# A minibinder against the transcriptional regulator MraZ

The binder covered a largely helical surface of MraZ, a transcriptional regulator from Bacillota. The site included a patch rich in phenylalanine and leucine, a hydrophobic stretch near the C-terminus, and neighbouring loops with charged residues.

Target sequence: MFTGEYIHSFDNKGRVIIPSKFRDELGEVFYIGKGLDKCLFVYPIQTWEEFVGKLKNLSTFNKEERFFLRQFISGFTECSFDKQGRLLVPPNLREFSNLNEDVAIIGVIDKIEIWNKENWEAYSNSEEFDFDSIAEKMSDLGIGL

The starting design was a minibinder of 83 residues that met this surface with three helices.

Starting sequence: SEAEYRERVALGVLGSIRGFAREALEGLRRGEYSPEEKAELREALQQKAIIALMAFLWARKPSAYRALMETLDVMIRTYRAAQ

This is the structural model for those sequences.
Amino acid sequence: MFTGEYIHSFDNKGRVIIPSKFRDELGEVFYIGKGLDKCLFVYPIQTWEEFVGKLKNLSTFNKEERFFLRQFISGFTECSFDKQGRLLVPPNLREFSNLNEDVAIIGVIDKIEIWNKENWEAYSNSEEFDFDSIAEKMSDLGIGL
Amino acid sequence: SEAEYRERVALGVLGSIRGFAREALEGLRRGEYSPEEKAELREALQQKAIIALMAFLWARKPSAYRALMETLDVMIRTYRAAQ
């Protein structure tokens, strides 16, 4: 499970250092894609592959679920850290997320999010969701987060 | 906008999953499930719960949060009935 908020620099080559706590949980290879309103979502490879594996039988999902899954999955690509623990953000994702100078790296339950720092500060001042309550309900369904 | 699009899609997914859970709960109450079908249902509910969470996180709007909480509540009732 990912929690916490970190601020790091985004260099001129499109790289950002991910906190060691999050690197340990992400593993060596992971998936990155477009998130909500100019942020990026980053998922551990095992979590992503287990999720995709459970979706192999798309006949169990209705039209709307299949449409969502295709839209969501198609936006992600495989990524990894360099030897210094930096993540090279693909150019199209840099443009989408307006990443420059400083970035916010946020733990959100099953993933991390990467935000332009100013966008994160504006967003975080406007909304609040009870993630503990979500985790409790998922646990009642036999899903550990 | 992109945000409005994601909200609309997420609400559709969440509503669909909630409907699935309600239908399954009614079928369980009518005794329409064998032990093997109950086990399959429990697994399907877990898969759909993960999708429901992902849809909410993808849209991240108050409307989607409320829909998620309602959906998970129905799913929990259905999951318990399928024990």

All structures and changes in binding described here were computed, and none was measured in a laboratory. Each round altered the parent sequence, meaning the best design up to that point. Target residues are identified as such, and all others belong to the binder.

1. The model suggested that Ala49→Gly + Tyr65→Ile + Met75→Ile left affinity far lower than before. Ala49 in helix 2 had rested against target Met138, while in helix 3 Tyr65 had met target Phe129 and Ile134, and Met75 target Leu141. The variant could not be placed reliably, and this round did not separate the three changes.

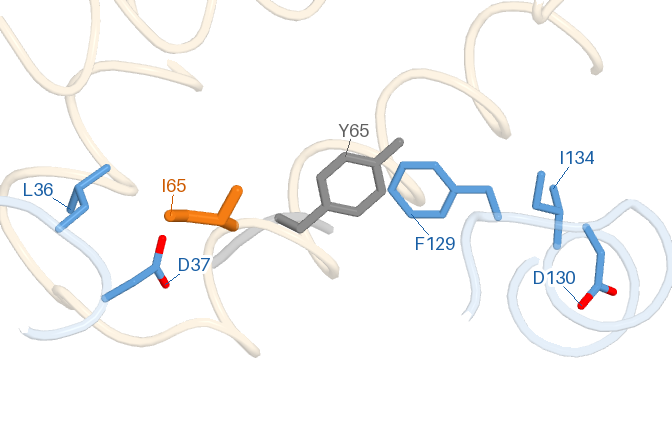
Tyr65→Ile is shown near target Phe129, Asp130 and Ile134, with the old side chain gray, the new one orange and target residues blue. Dashes in these pictures mark polar contacts in a single prediction; the text counts only contacts that most of the models share.

2. Bearing Tyr5→Asn, the binder was predicted to bind with about the same strength. Tyr5 in helix 1 had leaned on target Phe67, whereas asparagine found no lasting partner. Phe56 picked up target Phe131. The tyrosine contact appeared dispensable, and the parent sequence stayed as it was.

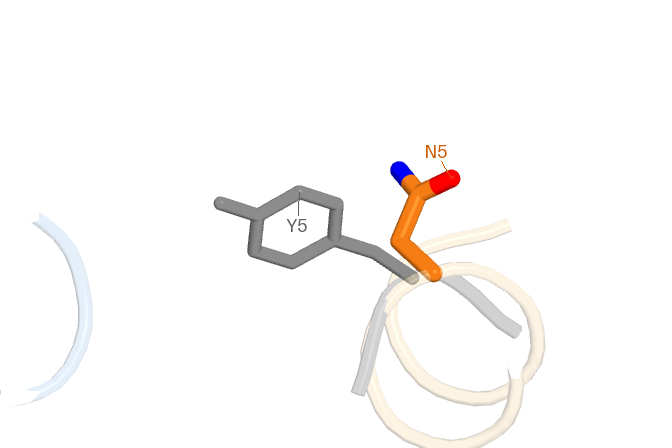
Tyr5→Asn is shown with the old binder laid onto the new pose and no target residue near enough to draw.

3. Within the binder, Arg6→Met + Leu57→Ile did not appreciably alter computed affinity. Position 6 in helix 1 exchanged a hydrogen bond to the backbone of target Gly35 for packing against target Leu36. In helix 2, Ile57 settled against target Phe41, which leucine had only grazed. Lys61 also gained a salt bridge to target Asp37, but the rearrangement brought no net benefit and was not kept.

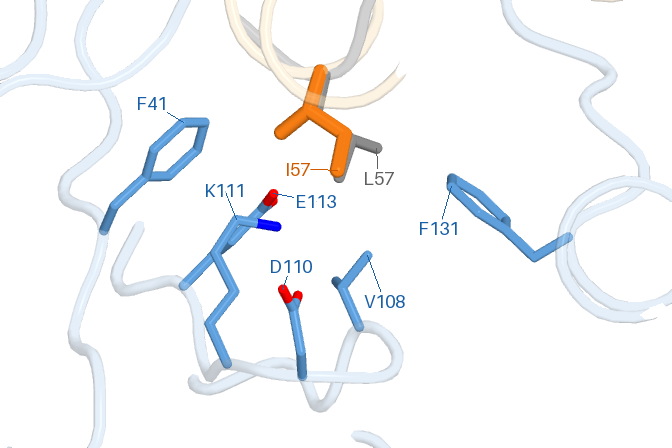
Leu57→Ile is shown among target Phe41, Val108, Asp110, Lys111, Glu113 and Phe131.

4. It seemed that Ala49→Gly left predicted affinity far lower. Alanine had touched target Met138, and without its methyl group no dependable complex emerged. Glycine probably cost both packing and helix stability, and this change alone could have accounted for the result of round 1.

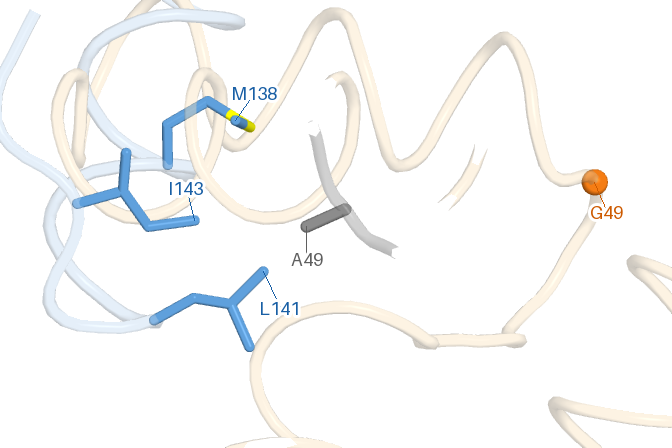
Ala49→Gly is shown with the variant laid onto the earlier pose, beside target Met138, Leu141 and Ile143.

5. Against the parent sequence, Ile51→His was predicted to make a better binder. Isoleucine in helix 2 had contacted target Leu55, Phe61, Phe68 and Leu69, and histidine retained all but target Phe68. A flat, partly polar ring may have suited this site better than a branched hydrocarbon, although the contacts themselves did not explain the gain. His51 was carried forward.

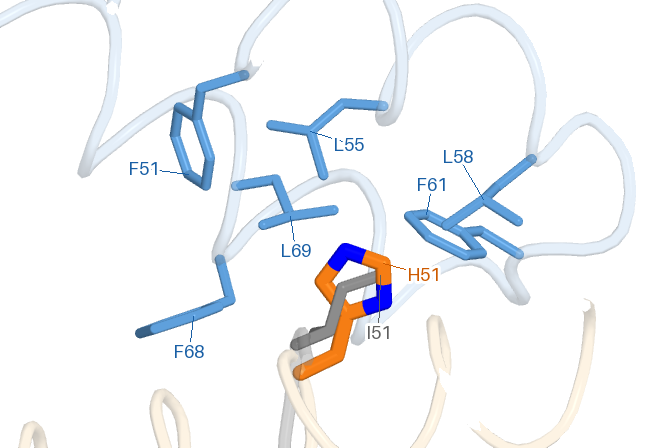
Ile51→His is shown among target Leu55, Phe61, Phe68 and Leu69.

6. The model suggested that Met54→Tyr + Met69→Trp lowered affinity sharply. Met54 in helix 2 had lain against target Leu36, Phe68 and Phe72. Tyrosine instead met target Tyr43, Phe51 and Phe68 and hydrogen-bonded to target Asp110. In helix 3, Trp69 kept methionine's contacts with target Ser133 and Lys137. The rigid rings may have fitted less well than flexible methionine, but neither was tested alone.

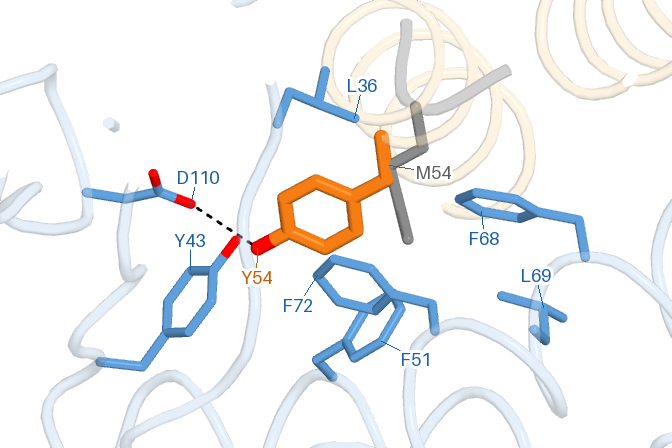
Met54→Tyr is shown with target Leu36, Tyr43, Phe51, Phe68, Phe72 and Asp110.

7. Bearing Tyr5→Arg, the binder was expected to hold the target with essentially unchanged strength. Arginine gave up the contact with target Phe67 and formed no steady replacement. As in round 2, the aromatic ring seemed to contribute little, though Tyr5 remained in the parent sequence.

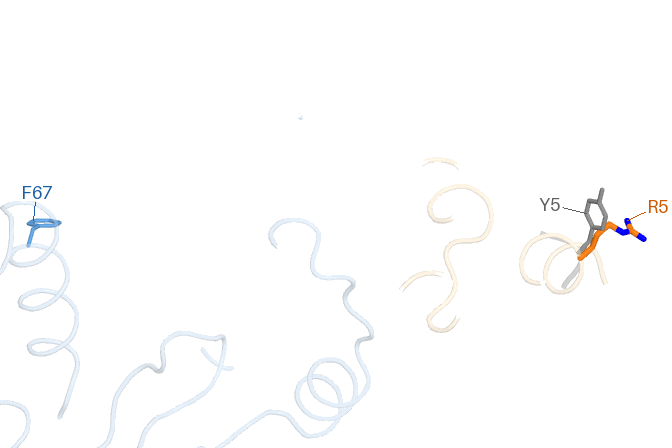
Tyr5→Arg is shown beside target Phe67.

8. Within the binder, His51→Ile + Ile76→Val decreased modelled affinity. The restored isoleucine touched target Phe51 and Phe68 but lost target Leu55. In helix 3, Val76 preserved the contacts with target Lys137, Asp140 and Leu141. Given round 5, removal of the histidine was the likelier cause.

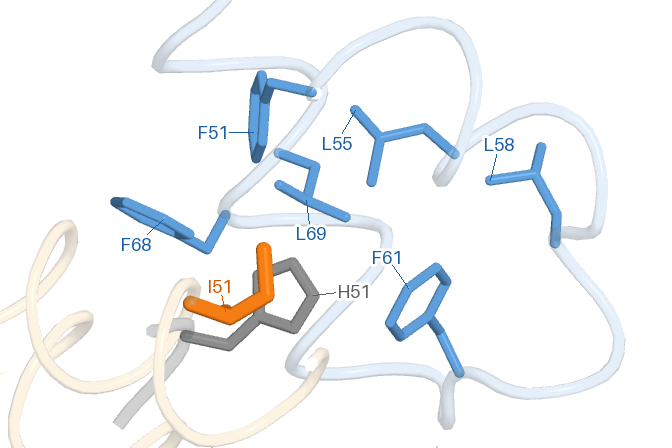
His51→Ile is shown among target Phe51, Leu55, Phe61, Phe68 and Leu69.

9. It appeared that His51→Ile + Met54→Leu + Ala67→Ser left computed affinity lower. Position 51 traded target Leu55 for target Glu65. Leu54 kept target Phe72 and reached target Phe51, but let go of target Leu36 and Phe68. Position 67 in helix 3 had no stable target contact in either form. Losing His51 again offered an explanation, leaving the effects of the other changes uncertain.

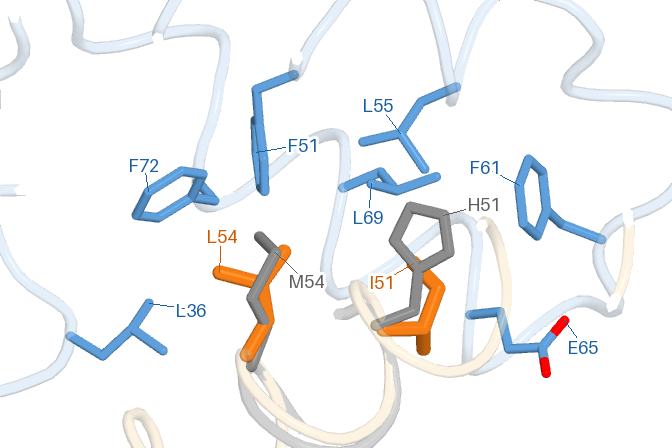
Met54→Leu and His51→Ile are shown with target Leu36, Phe51, Leu55, Phe61, Glu65 and Phe72.

10. Against the parent sequence, Gln46→Leu + Tyr79→Asp was predicted to give a poorer binder. Leu46 in helix 2 still touched target Ile143 but could not reproduce glutamine's hydrogen bond to the backbone of target Leu141. Asp79 in helix 3 stayed against target Leu141, while Arg80 lost its salt bridge to target Asp140. Either the missing hydrogen bond or a new negative charge near that aspartate could have been responsible.

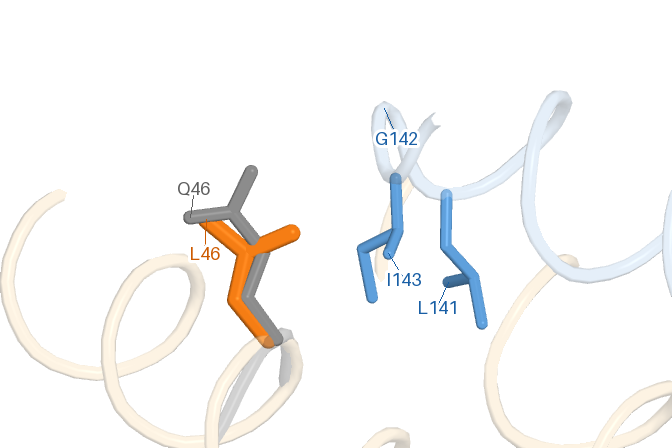
Gln46→Leu is shown beside target Leu141, Gly142 and Ile143.

11. The model suggested that Pro62→Tyr + Leu72→Trp + Asp73→Trp left affinity much lower. Along helix 3, Pro62 had met target Phe129, Leu72 had lain against target Lys137 and Met138, and Asp73 had paired with the charge of that lysine. No trustworthy binding geometry remained. Crowding and loss of the salt bridge were plausible causes.

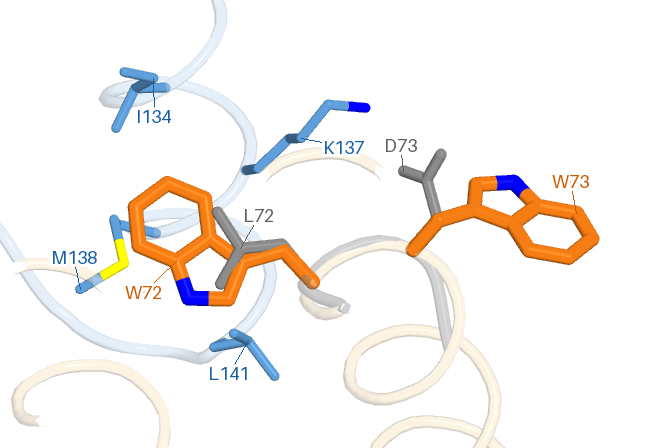
Leu72→Trp and Asp73→Trp are shown with the variant laid onto the earlier pose, near target Ile134, Lys137, Met138 and Leu141.

12. Bearing Leu53→Gln + Leu57→Arg + Ile76→Val, the binder was predicted to bind more strongly. Leu57 had touched target Leu36 and Phe131. Arginine lay along target Leu36 and Phe41 and formed salt bridges with target Asp37 and Glu113, despite the like charge of nearby target Lys111. In helix 2, Gln53 kept target Met138 and exchanged target Leu145 for target Ile134, while Val76 retained its partners. The new charge pairing was an attractive explanation, though it was not isolated. All three changes were carried forward.

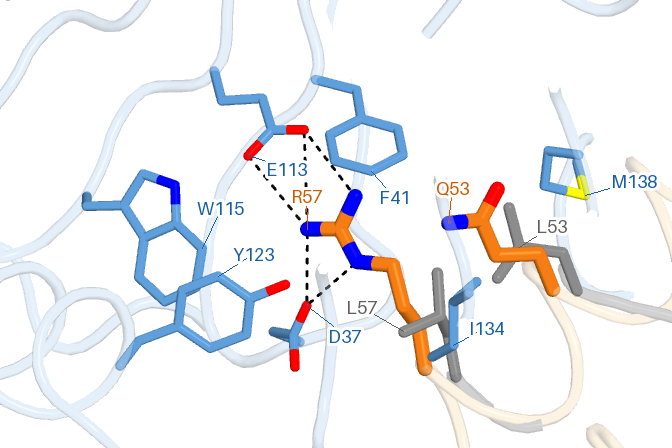
Leu57→Arg and Leu53→Gln are shown with target Asp37, Phe41, Glu113, Ile134 and Met138.

13. Within the binder, Leu68→Tyr greatly decreased predicted affinity. This helix 3 position still contacted target Ile134, but Gln53 lost target Ile134 and Met138, and Ala55 lost target Phe68. The larger ring probably disturbed the seating of helix 2, and a new hydrogen bond from Tyr65 to the backbone of target Asp130 did not compensate.

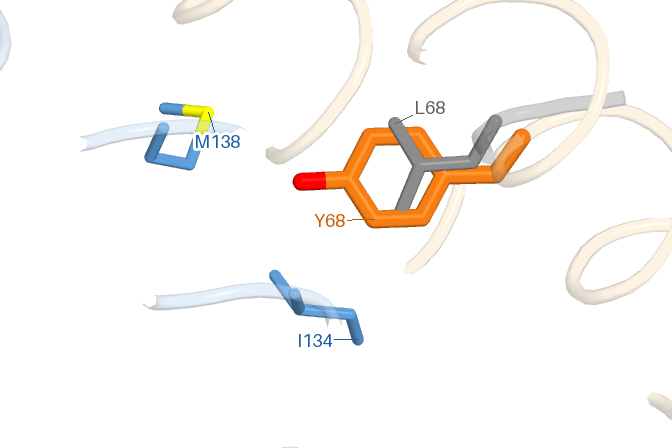
Leu68→Tyr is shown beside target Ile134 and Met138.

14. It seemed that Gln53→Leu + Met54→Ala + Arg57→Leu left modelled affinity lower. Leu53 lost target Ile134, and Leu57 gave up the salt bridges to target Asp37 and Glu113. Ala54 reached only target Phe68, where methionine had also met target Leu36, Leu69 and Phe72. Charge pairing and hydrophobic packing were removed together, so either might have mattered.

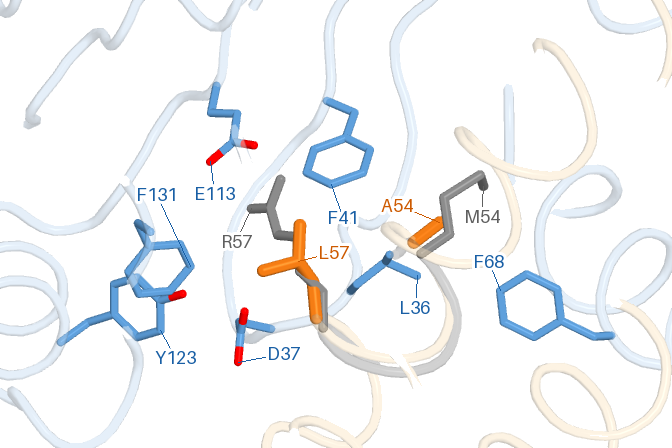
Arg57→Leu and Met54→Ala are shown with target Leu36, Asp37, Phe41, Phe68, Glu113 and Phe131.

15. Against the parent sequence, Ser16→Gly + Pro62→Leu was predicted to yield a better binder. Ser16 in helix 1 had hydrogen-bonded to target Asn62 and Glu64, whereas glycine only brushed the asparagine. Leu62 had less contact with target Phe129 than proline had. These local losses did not explain the gain, but Val13 now reached target Glu65 and Met54 reached target Phe51, so the binder may have settled differently. Both changes were carried forward.

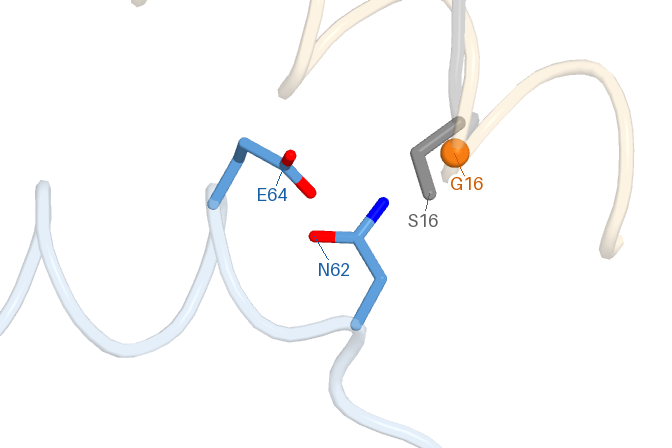
Ser16→Gly is shown beside target Asn62 and Glu64.

16. The model suggested that Gln47→Phe + Lys48→Tyr + Arg60→Trp left affinity far lower. In helix 2, Phe47 added target Phe51, Leu55 and Leu58 to glutamine's contact with target Lys54. Tyr48 touched target Leu58 but lost lysine's salt bridge to target Glu65 and hydrogen bond to the backbone of target Thr60. In the loop, Trp60 gained target Phe131 but no longer hydrogen-bonded to target Tyr123. Extra aromatic packing apparently could not replace the polar interactions.

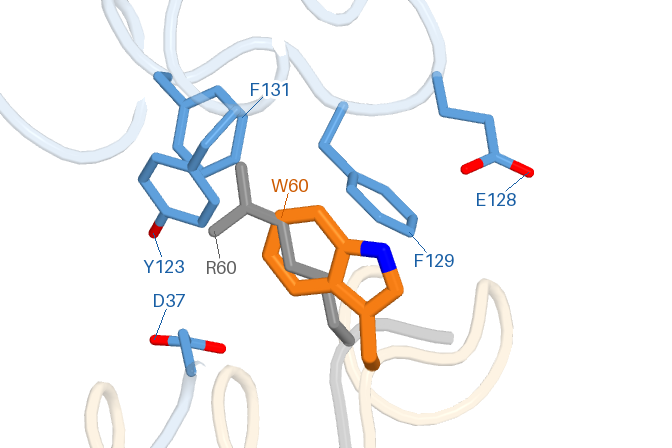
Arg60→Trp is shown among target Asp37, Tyr123, Glu128, Phe129 and Phe131.

17. Bearing Lys61→Val, the binder was predicted to bind far less strongly. Lys61, in the loop before helix 3, had made only glancing contact with target Phe129, yet the variant could not be positioned with confidence. Direct contacts did not account for this, although branched valine may have been a poor fit for the turn.

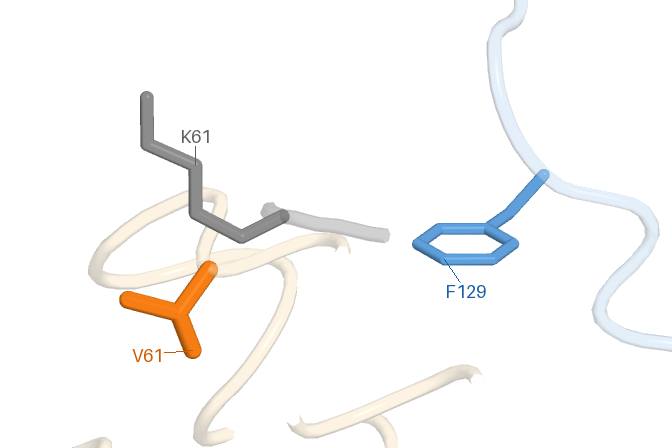
Lys61→Val is shown beside target Phe129.

The best design was the one from round 15, which differed from the start by Ser16→Gly + Ile51→His + Leu53→Gln + Leu57→Arg + Pro62→Leu + Ile76→Val. It was predicted to bind far better than the starting design, with a confidently modelled interface.

Final sequence: SEAEYRERVALGVLGGIRGFAREALEGLRRGEYSPEEKAELREALQQKAIHAQMAFRWARKLSAYRALMETLDVMVRTYRAAQ

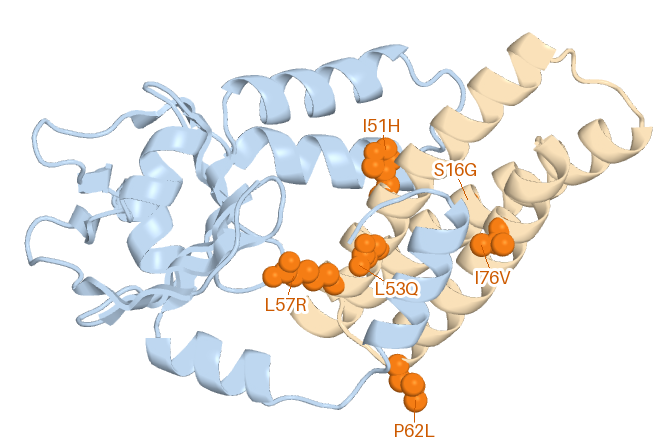
The whole final complex is shown with the target pale blue, the binder pale orange and side chains that differ from the start as orange spheres.

The predictions favored an interface centred on helix 2, with polar side chains set among hydrophobic ones. Single changes supported alanine over glycine at position 49, against target Met138, and histidine over isoleucine at position 51. In the final complex, His51 lay against target Phe61 and Leu69 and hydrogen-bonded to target Glu65. Combined changes gave less direct support to flexible Met54 among the target's phenylalanines and to long, positive Arg57, which paired with target Asp37 and Glu113.

Helix 3 covered the target's C-terminal region through Tyr65, Leu68, Met69, Leu72, Met75, Val76 and Tyr79, while Asp73 and Arg80 matched the charges of target Lys137 and Asp140. The favored design also retained the hydrogen-bonding side chains of Gln46, Lys48 and Arg60. Position 5 tolerated polar replacements, whereas Gly16, Gln53, Leu62 and Val76 entered only alongside other changes and could not be credited individually.

The predictions most clearly disfavored glycine at 49, tyrosine at 68 and valine at 61. Every round that introduced phenylalanine, tyrosine or tryptophan also fared far worse, although most involved several changes. On this surface, they favored matching the target's charges and preserving the fit of the helices and loop over adding aromatic bulk.